# Shaping a nanobody against AFG2 interacting ribosome maturation factor

The target is mammalian AFG2 interacting ribosome maturation factor.

Target sequence: RRRLRWPGTRLLRGRVRKPFPRWEIRTLSPRAPLEVRQGRAPVGRDGQTASPAKEALRQCFPVVEEQQGLWQSTLRDCQPLLASLGNLAEQLQAAQSLRFEDVPALRAFPDLKERLRRKQLAAGDTVLDKLGERLAALLKVRDTVSSHVERVLQIYEQHADTISIDAVLQASAVSPSVADMLEWLQDIERHYRNSYLKRKYLLSSIQWEDLVNIQALPKAWDQISEEEHQDLVQNVLLNVSFFLEE

Starting nanobody: QVQLQESGGGLVQAGESLRLSCAASGGISSIKVMGWFRQAPGKEREFVASILWSNGASYAMDFVKGRFTISRDNSKNTLYLQMNSLKPEDTAVYYCAAGEGILGARRESGYDYWGQGTQVTVSS

Predicted structure:
């Protein structure tokens, strides 16, 4: 359910995220020891082998860790590019304020101001191309994470009839529940989706006619990072490390 | 490349406290997690506690929870383990470890760099 009112913005491939019908939790504060499967008849499924959902989770989190590294390095690469745009916008603004007609040596060259402007804009377009490459790299991280999270959820849904609700909610002092890990993967997917959209929107607002906006880009970019949950992915990776060891 | 140097081990009486330090040097910018392991005589090395280097989020095993506290000082690139209410079963060589990935933070194979270890002996 969304308020995505951004011009030209598409929802992720037109798909609406499905809710989690089989593991909607009504405040799971106390966790009683689950005596699920006491009869032993289906024991060969959970008692001796990792469930398909747990195996999918074990395969997904290493991808998330790798993609987080790519995400962070790509964001670092953007910073000097944004600073360069800000500097160019500052130069363009200063050149606009300069009255070439008030400098006698410059009056002999009536098109110099426009030639300077064209060179500065060409330099800016080069930086914008590099930013476009970085934005495409961020999109690839978002799409990779979304694809793997969707696959985990698909595998969980395919095997939901063989997994009791109590087993899904089971946690220990050293391992989060399957429900926790699925929820955290959704949080991570939402994090990348929202962060990418905000950054795409910010960059798509660039117009050379609005130099003040371009000069404000580095601060606006940093504010996106400051306002989002920067520790989310790392904290989840630490919390699931015990699960991956089991 | 990354080098880890433990210090602070020694002989103490049961119930006393001890603080271990681990100084990290070299190419530490790649380190995402640091941790403590211990190895008692005749036993396998076991995980004690770990900490995310960037934000200080940490985890410790139940057998030391409430007694041991892991912390770090980013300005000194130093990891700490404060060990309170020590018991004879805490006697072990304690190792500092550093890893470039987070997912293996609770097992030996998840750590890329190791210190030489410092002996802690708790007498009754």

The site is mostly helical, combining target F61, P62 and E65 with the stretch from D231 to E245, beside a loop carrying A173 and V174. The nanobody meets it through CDR2, CDR3 and framework residues F47 and M61. Numbering is sequential along each chain, not by an antibody scheme.

Every structure, gain, loss and neutral effect here is a computational estimate, not a measurement. Each mutant is compared with the working design, the best so far.

## G101R

What happens when CDR3 glycine 101 becomes arginine?

Result: The mutation is predicted to be tolerated. Glycine only grazes target E65, whereas arginine packs against it and forms a salt bridge. Binder M61 meanwhile loses target F242, possibly offsetting the gain. Glycine stays.

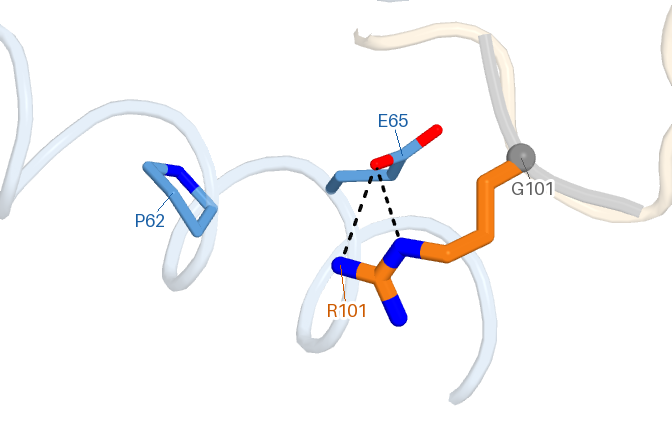
G101R near target P62 and E65, with the old side chain gray, the new one orange and target residues blue. Throughout, dashed lines are the polar contacts of just the one model drawn; the text follows the consensus of the predictions, so the two can differ.

## R106V

How does valine compare with arginine at CDR3 position 106?

Result: R106V is predicted to boost binding and enters the working design. Valine gives up hydrogen bonds to target S241 and the L238 backbone but still packs against S241 and F242. The pose shifts: binder R107 gains a salt bridge to target E245, while binder F47 leaves F242. A compact nonpolar group may let the loop settle better.

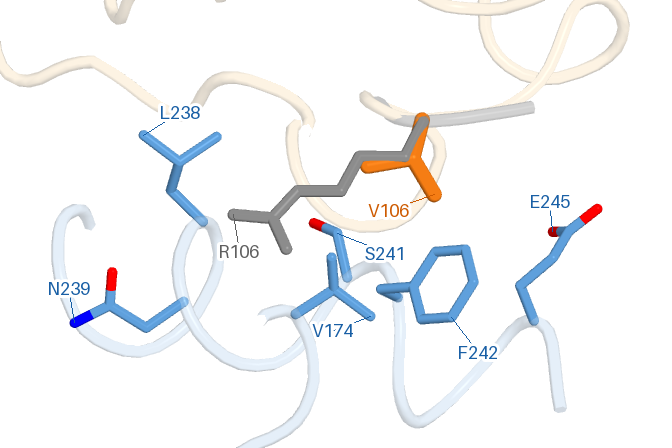
R106V with target L238, S241, F242 and E245.

## S58D

What does a negative charge do at CDR2 position 58?

Result: The change is predicted to be neutral and is not kept. Although the pose moves, aspartate merely brushes target L238, as serine does, suggesting a peripheral position.

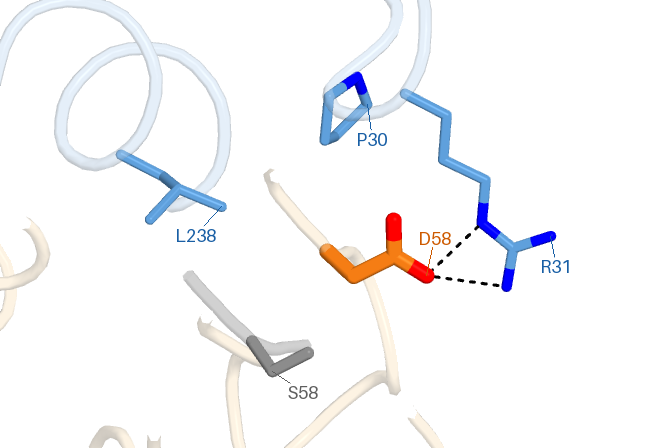
S58D with target P30, R31 and L238.

## L52H

How does histidine fare in place of CDR2 leucine 52?

Result: The modelled interface deteriorates sharply. Leucine packs against target Q234 and L238; with histidine, no reliable pose emerges. A polar ring probably matches the nonpolar L238 surface poorly. Leucine stays.

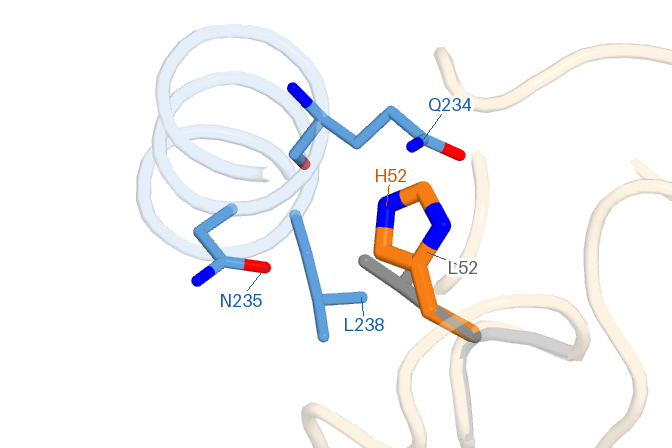
L52H with target Q234, N235 and L238.

## Y59W

What follows from enlarging CDR2 tyrosine 59 to tryptophan?

Result: Y59W is predicted to be highly damaging and is dropped. Tyrosine lies against target L238 and hydrogen-bonds to the V174 backbone. The mutant has no dependable pose, perhaps because the double ring is too bulky here.

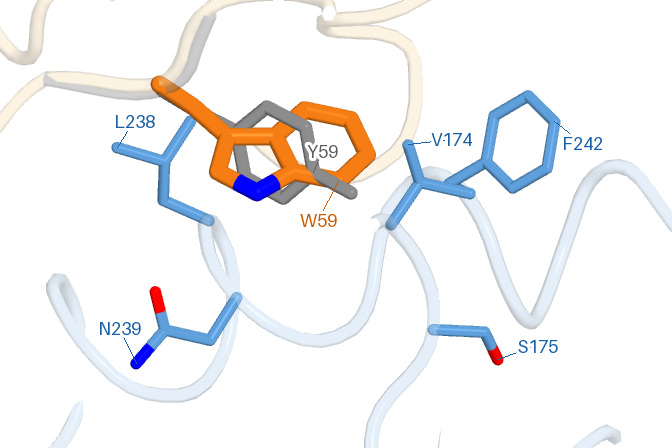
Y59W with target V174, L238 and F242.

## G101R with V106 present

How does arginine at CDR3 position 101 behave in this background?

Result: Predicted binding is essentially unchanged. A glancing contact with target E65 again becomes a salt bridge, and the pose shifts. Exposed charge pairs compete with water, which may explain the lack of benefit. Glycine remains.

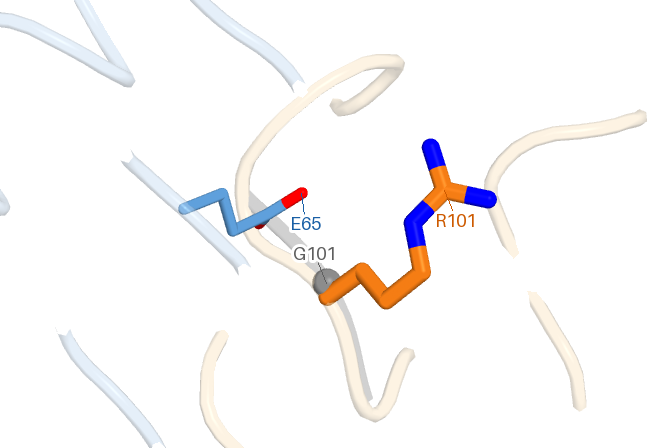
G101R with target E65.

## Y59H

What does the smaller histidine ring do at position 59?

Result: It is predicted to be tolerated, with no advantage, so tyrosine stays. Histidine loses the bond to target V174 but packs against L238, N239 and F242. Binder F47 regains F242, and binder V106 reaches target E245. The extra packing may balance the lost bond.

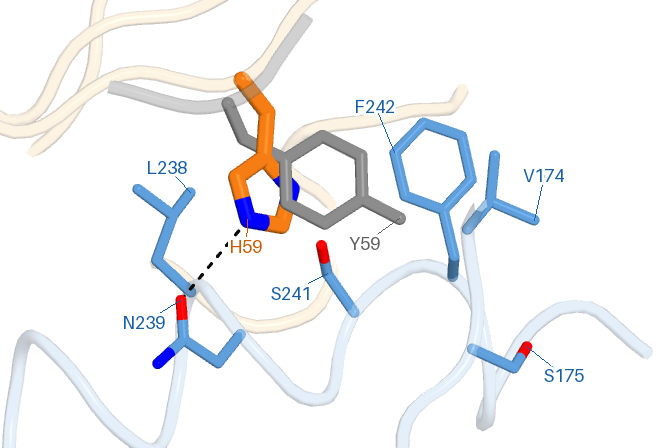
Y59H with target V174, L238, N239 and F242.

## Y59D

And what about aspartate at position 59?

Result: Y59D is predicted to diminish binding greatly and is set aside. Tyrosine's contacts with target V174 and L238 give way to packing against L28, outside the original site. A carboxylate is likely unwelcome against nonpolar L238.

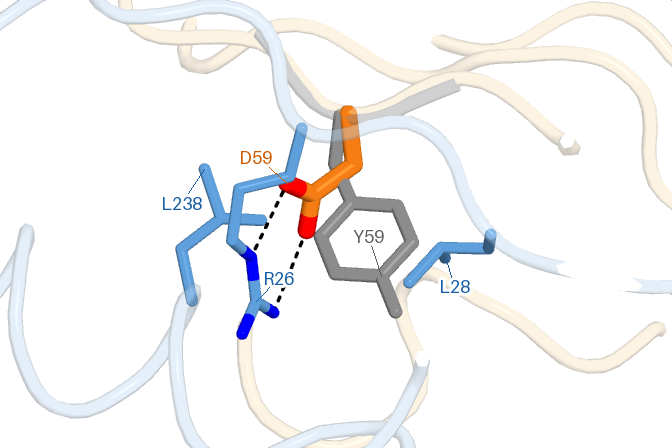
Y59D with target R26, L28 and L238.

## L103M

What happens when methionine replaces CDR3 leucine 103?

Result: The modelled interface deteriorates severely. Leucine nestles among target F61, P62, E65, L237 and L244, its backbone hydrogen-bonding to E65 and S241. The methionine mutant cannot be placed with confidence. Both residues are hydrophobic, so leucine's branched shape probably matters, and it is retained.

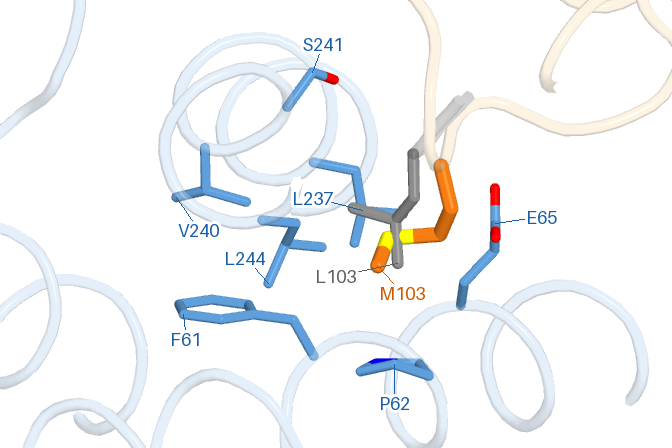
L103M with target F61, P62, E65, L237 and L244.

## E100Y

What is the effect of swapping CDR3 glutamate 100 for tyrosine?

Result: E100Y is predicted to be advantageous and joins the working design. Neither residue touches the target consistently, so direct contacts do not explain the gain. The pose shifts and binder V106 gains packing against target E245, suggesting an indirect effect on the loop.

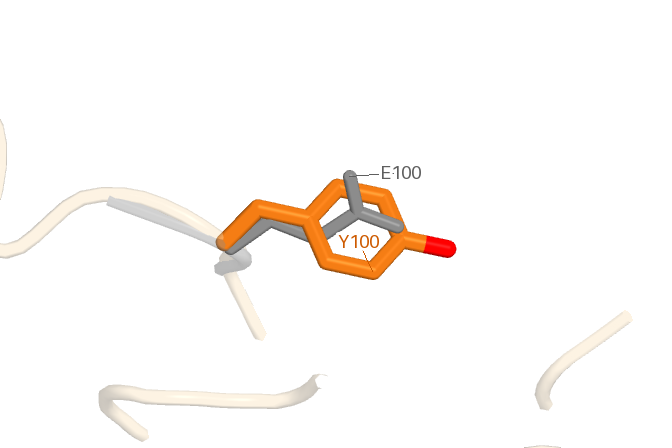
E100Y, with no target residue close enough to be drawn.

## I102Q

How does glutamine compare with CDR3 isoleucine 102?

Result: I102Q is predicted to diminish binding drastically. Isoleucine rests against target Q234, L237 and L238, with a backbone hydrogen bond to E65. The mutant's pose is uncertain, plausibly because an amide covers the two leucines poorly. Isoleucine stays.

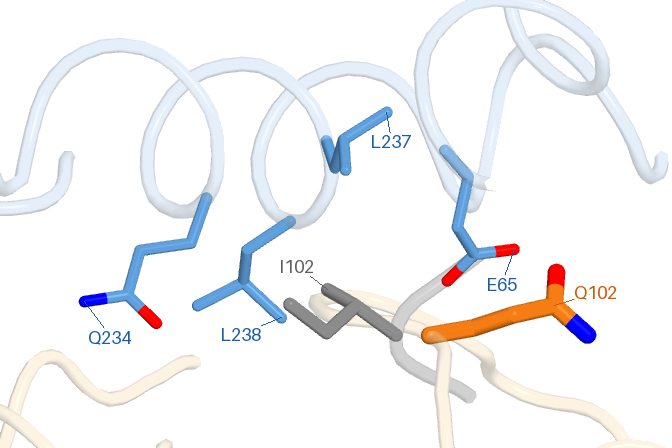
I102Q with target E65, Q234, L237 and L238.

## L52N

What does asparagine do at CDR2 position 52?

Result: The mutation is predicted to be very damaging and is discarded. Leucine's packing against target Q234 and L238 gives way to no trustworthy pose. Asparagine is near leucine in size, so, as with histidine, polarity is a likely cause.

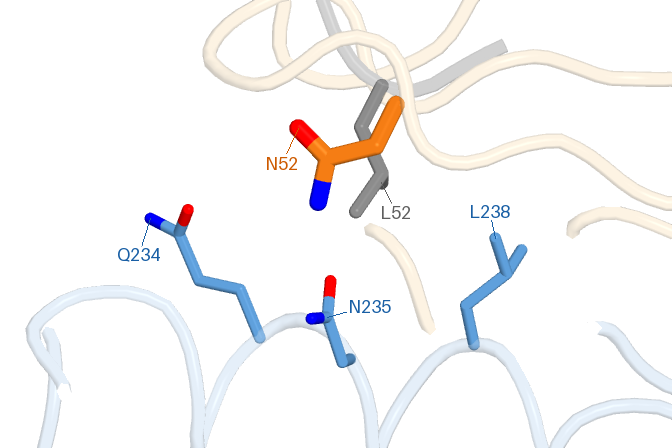
L52N with target Q234, N235 and L238.

## N55L

What comes of changing CDR2 asparagine 55 to leucine?

Result: The modelled interface deteriorates greatly, so asparagine stays. Its amide hydrogen-bonds to target D231 and N235, while leucine, unable to do so, only skims D231. The pose shifts and binder S54 loses its bond to target Q234. New contacts, from binder L52, K65 and I102 to target N235, T27 and S241 respectively, apparently cannot compensate.

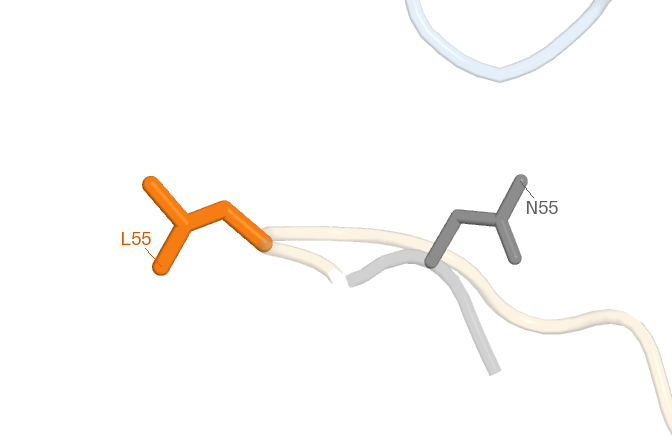
N55L, with no target residue close enough to be drawn.

## L103E

How does glutamate fare at CDR3 position 103?

Result: L103E is predicted to be severely damaging and is not adopted. Leucine's contacts with target F61, P62, E65, L237 and L244 give way to an unresolved pose. Glutamate would probably bury a charge in a mostly nonpolar pocket, beside the like-charged E65.

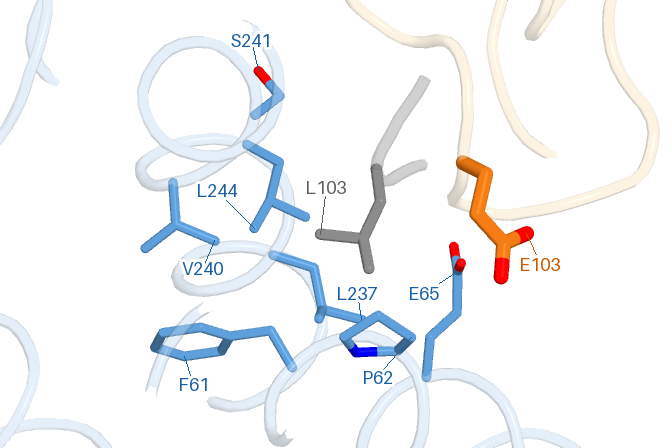
L103E with target F61, P62, E65, L237 and L244.

## Y59T

What does threonine do at CDR2 position 59?

Result: The modelled interface improves, and Y59T is kept. In the working design, tyrosine now packs only against target L238, without its earlier V174 bond. Threonine touches both L238 and F242 in a shifted pose. Taken with tryptophan, histidine and aspartate, tested before E100Y, this suggests the spot suits a modestly sized, uncharged side chain.

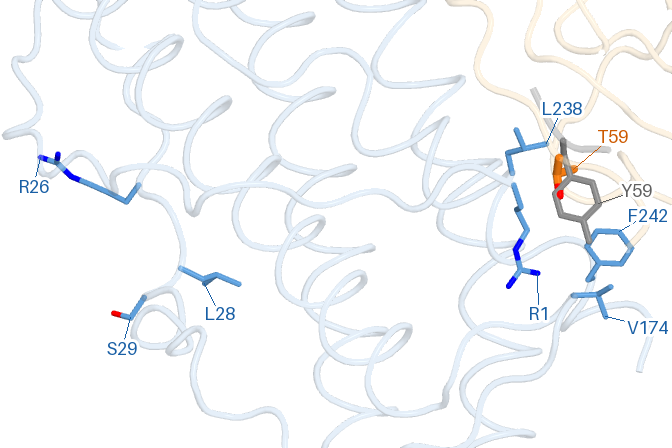
Y59T with target V174, L238 and F242.

## What this target wants from a binder

The best design overall carries Y59T/E100Y/R106V and is predicted to bind far better than the start, with a confidently modelled interface.

Final sequence: QVQLQESGGGLVQAGESLRLSCAASGGISSIKVMGWFRQAPGKEREFVASILWSNGASTAMDFVKGRFTISRDNSKNTLYLQMNSLKPEDTAVYYCAAGYGILGAVRESGYDYWGQGTQVTVSS

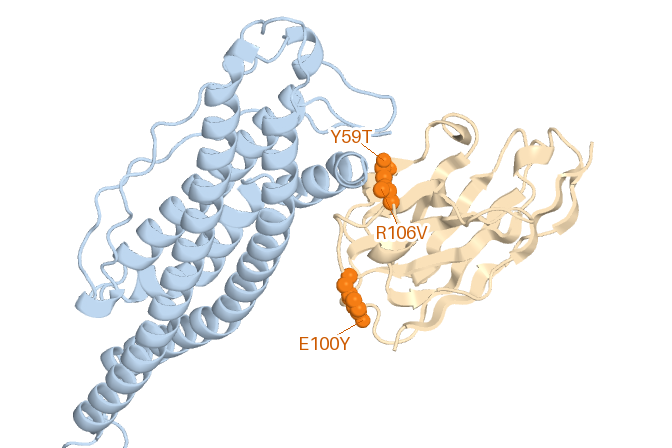
The final complex, with the target pale blue, the binder pale orange and side chains that differ from the start as orange spheres.

The predictions favor branched hydrophobic side chains at the core: binder L103 among target F61, P62, L237 and L244, I102 against L237 and L238, and L52 against Q234 and L238. Compact T59 and V106 join framework F47 and M61 around target F242.

Polar contacts complete the modelled interface. Binder N55 hydrogen-bonds to target D231 and N235, S54 to Q234, and the backbone of I102 and L103 to E65, while binder R107 pairs with target E245. Tyrosine is favored over glutamate at binder position 100, apparently indirectly.

The predictions argue against polar replacements at binder positions 52, 102 and 103, methionine at 103, leucine at 55, and tryptophan or aspartate at 59. Added charge at 58 or 101 brings no predicted benefit, even when it creates a salt bridge.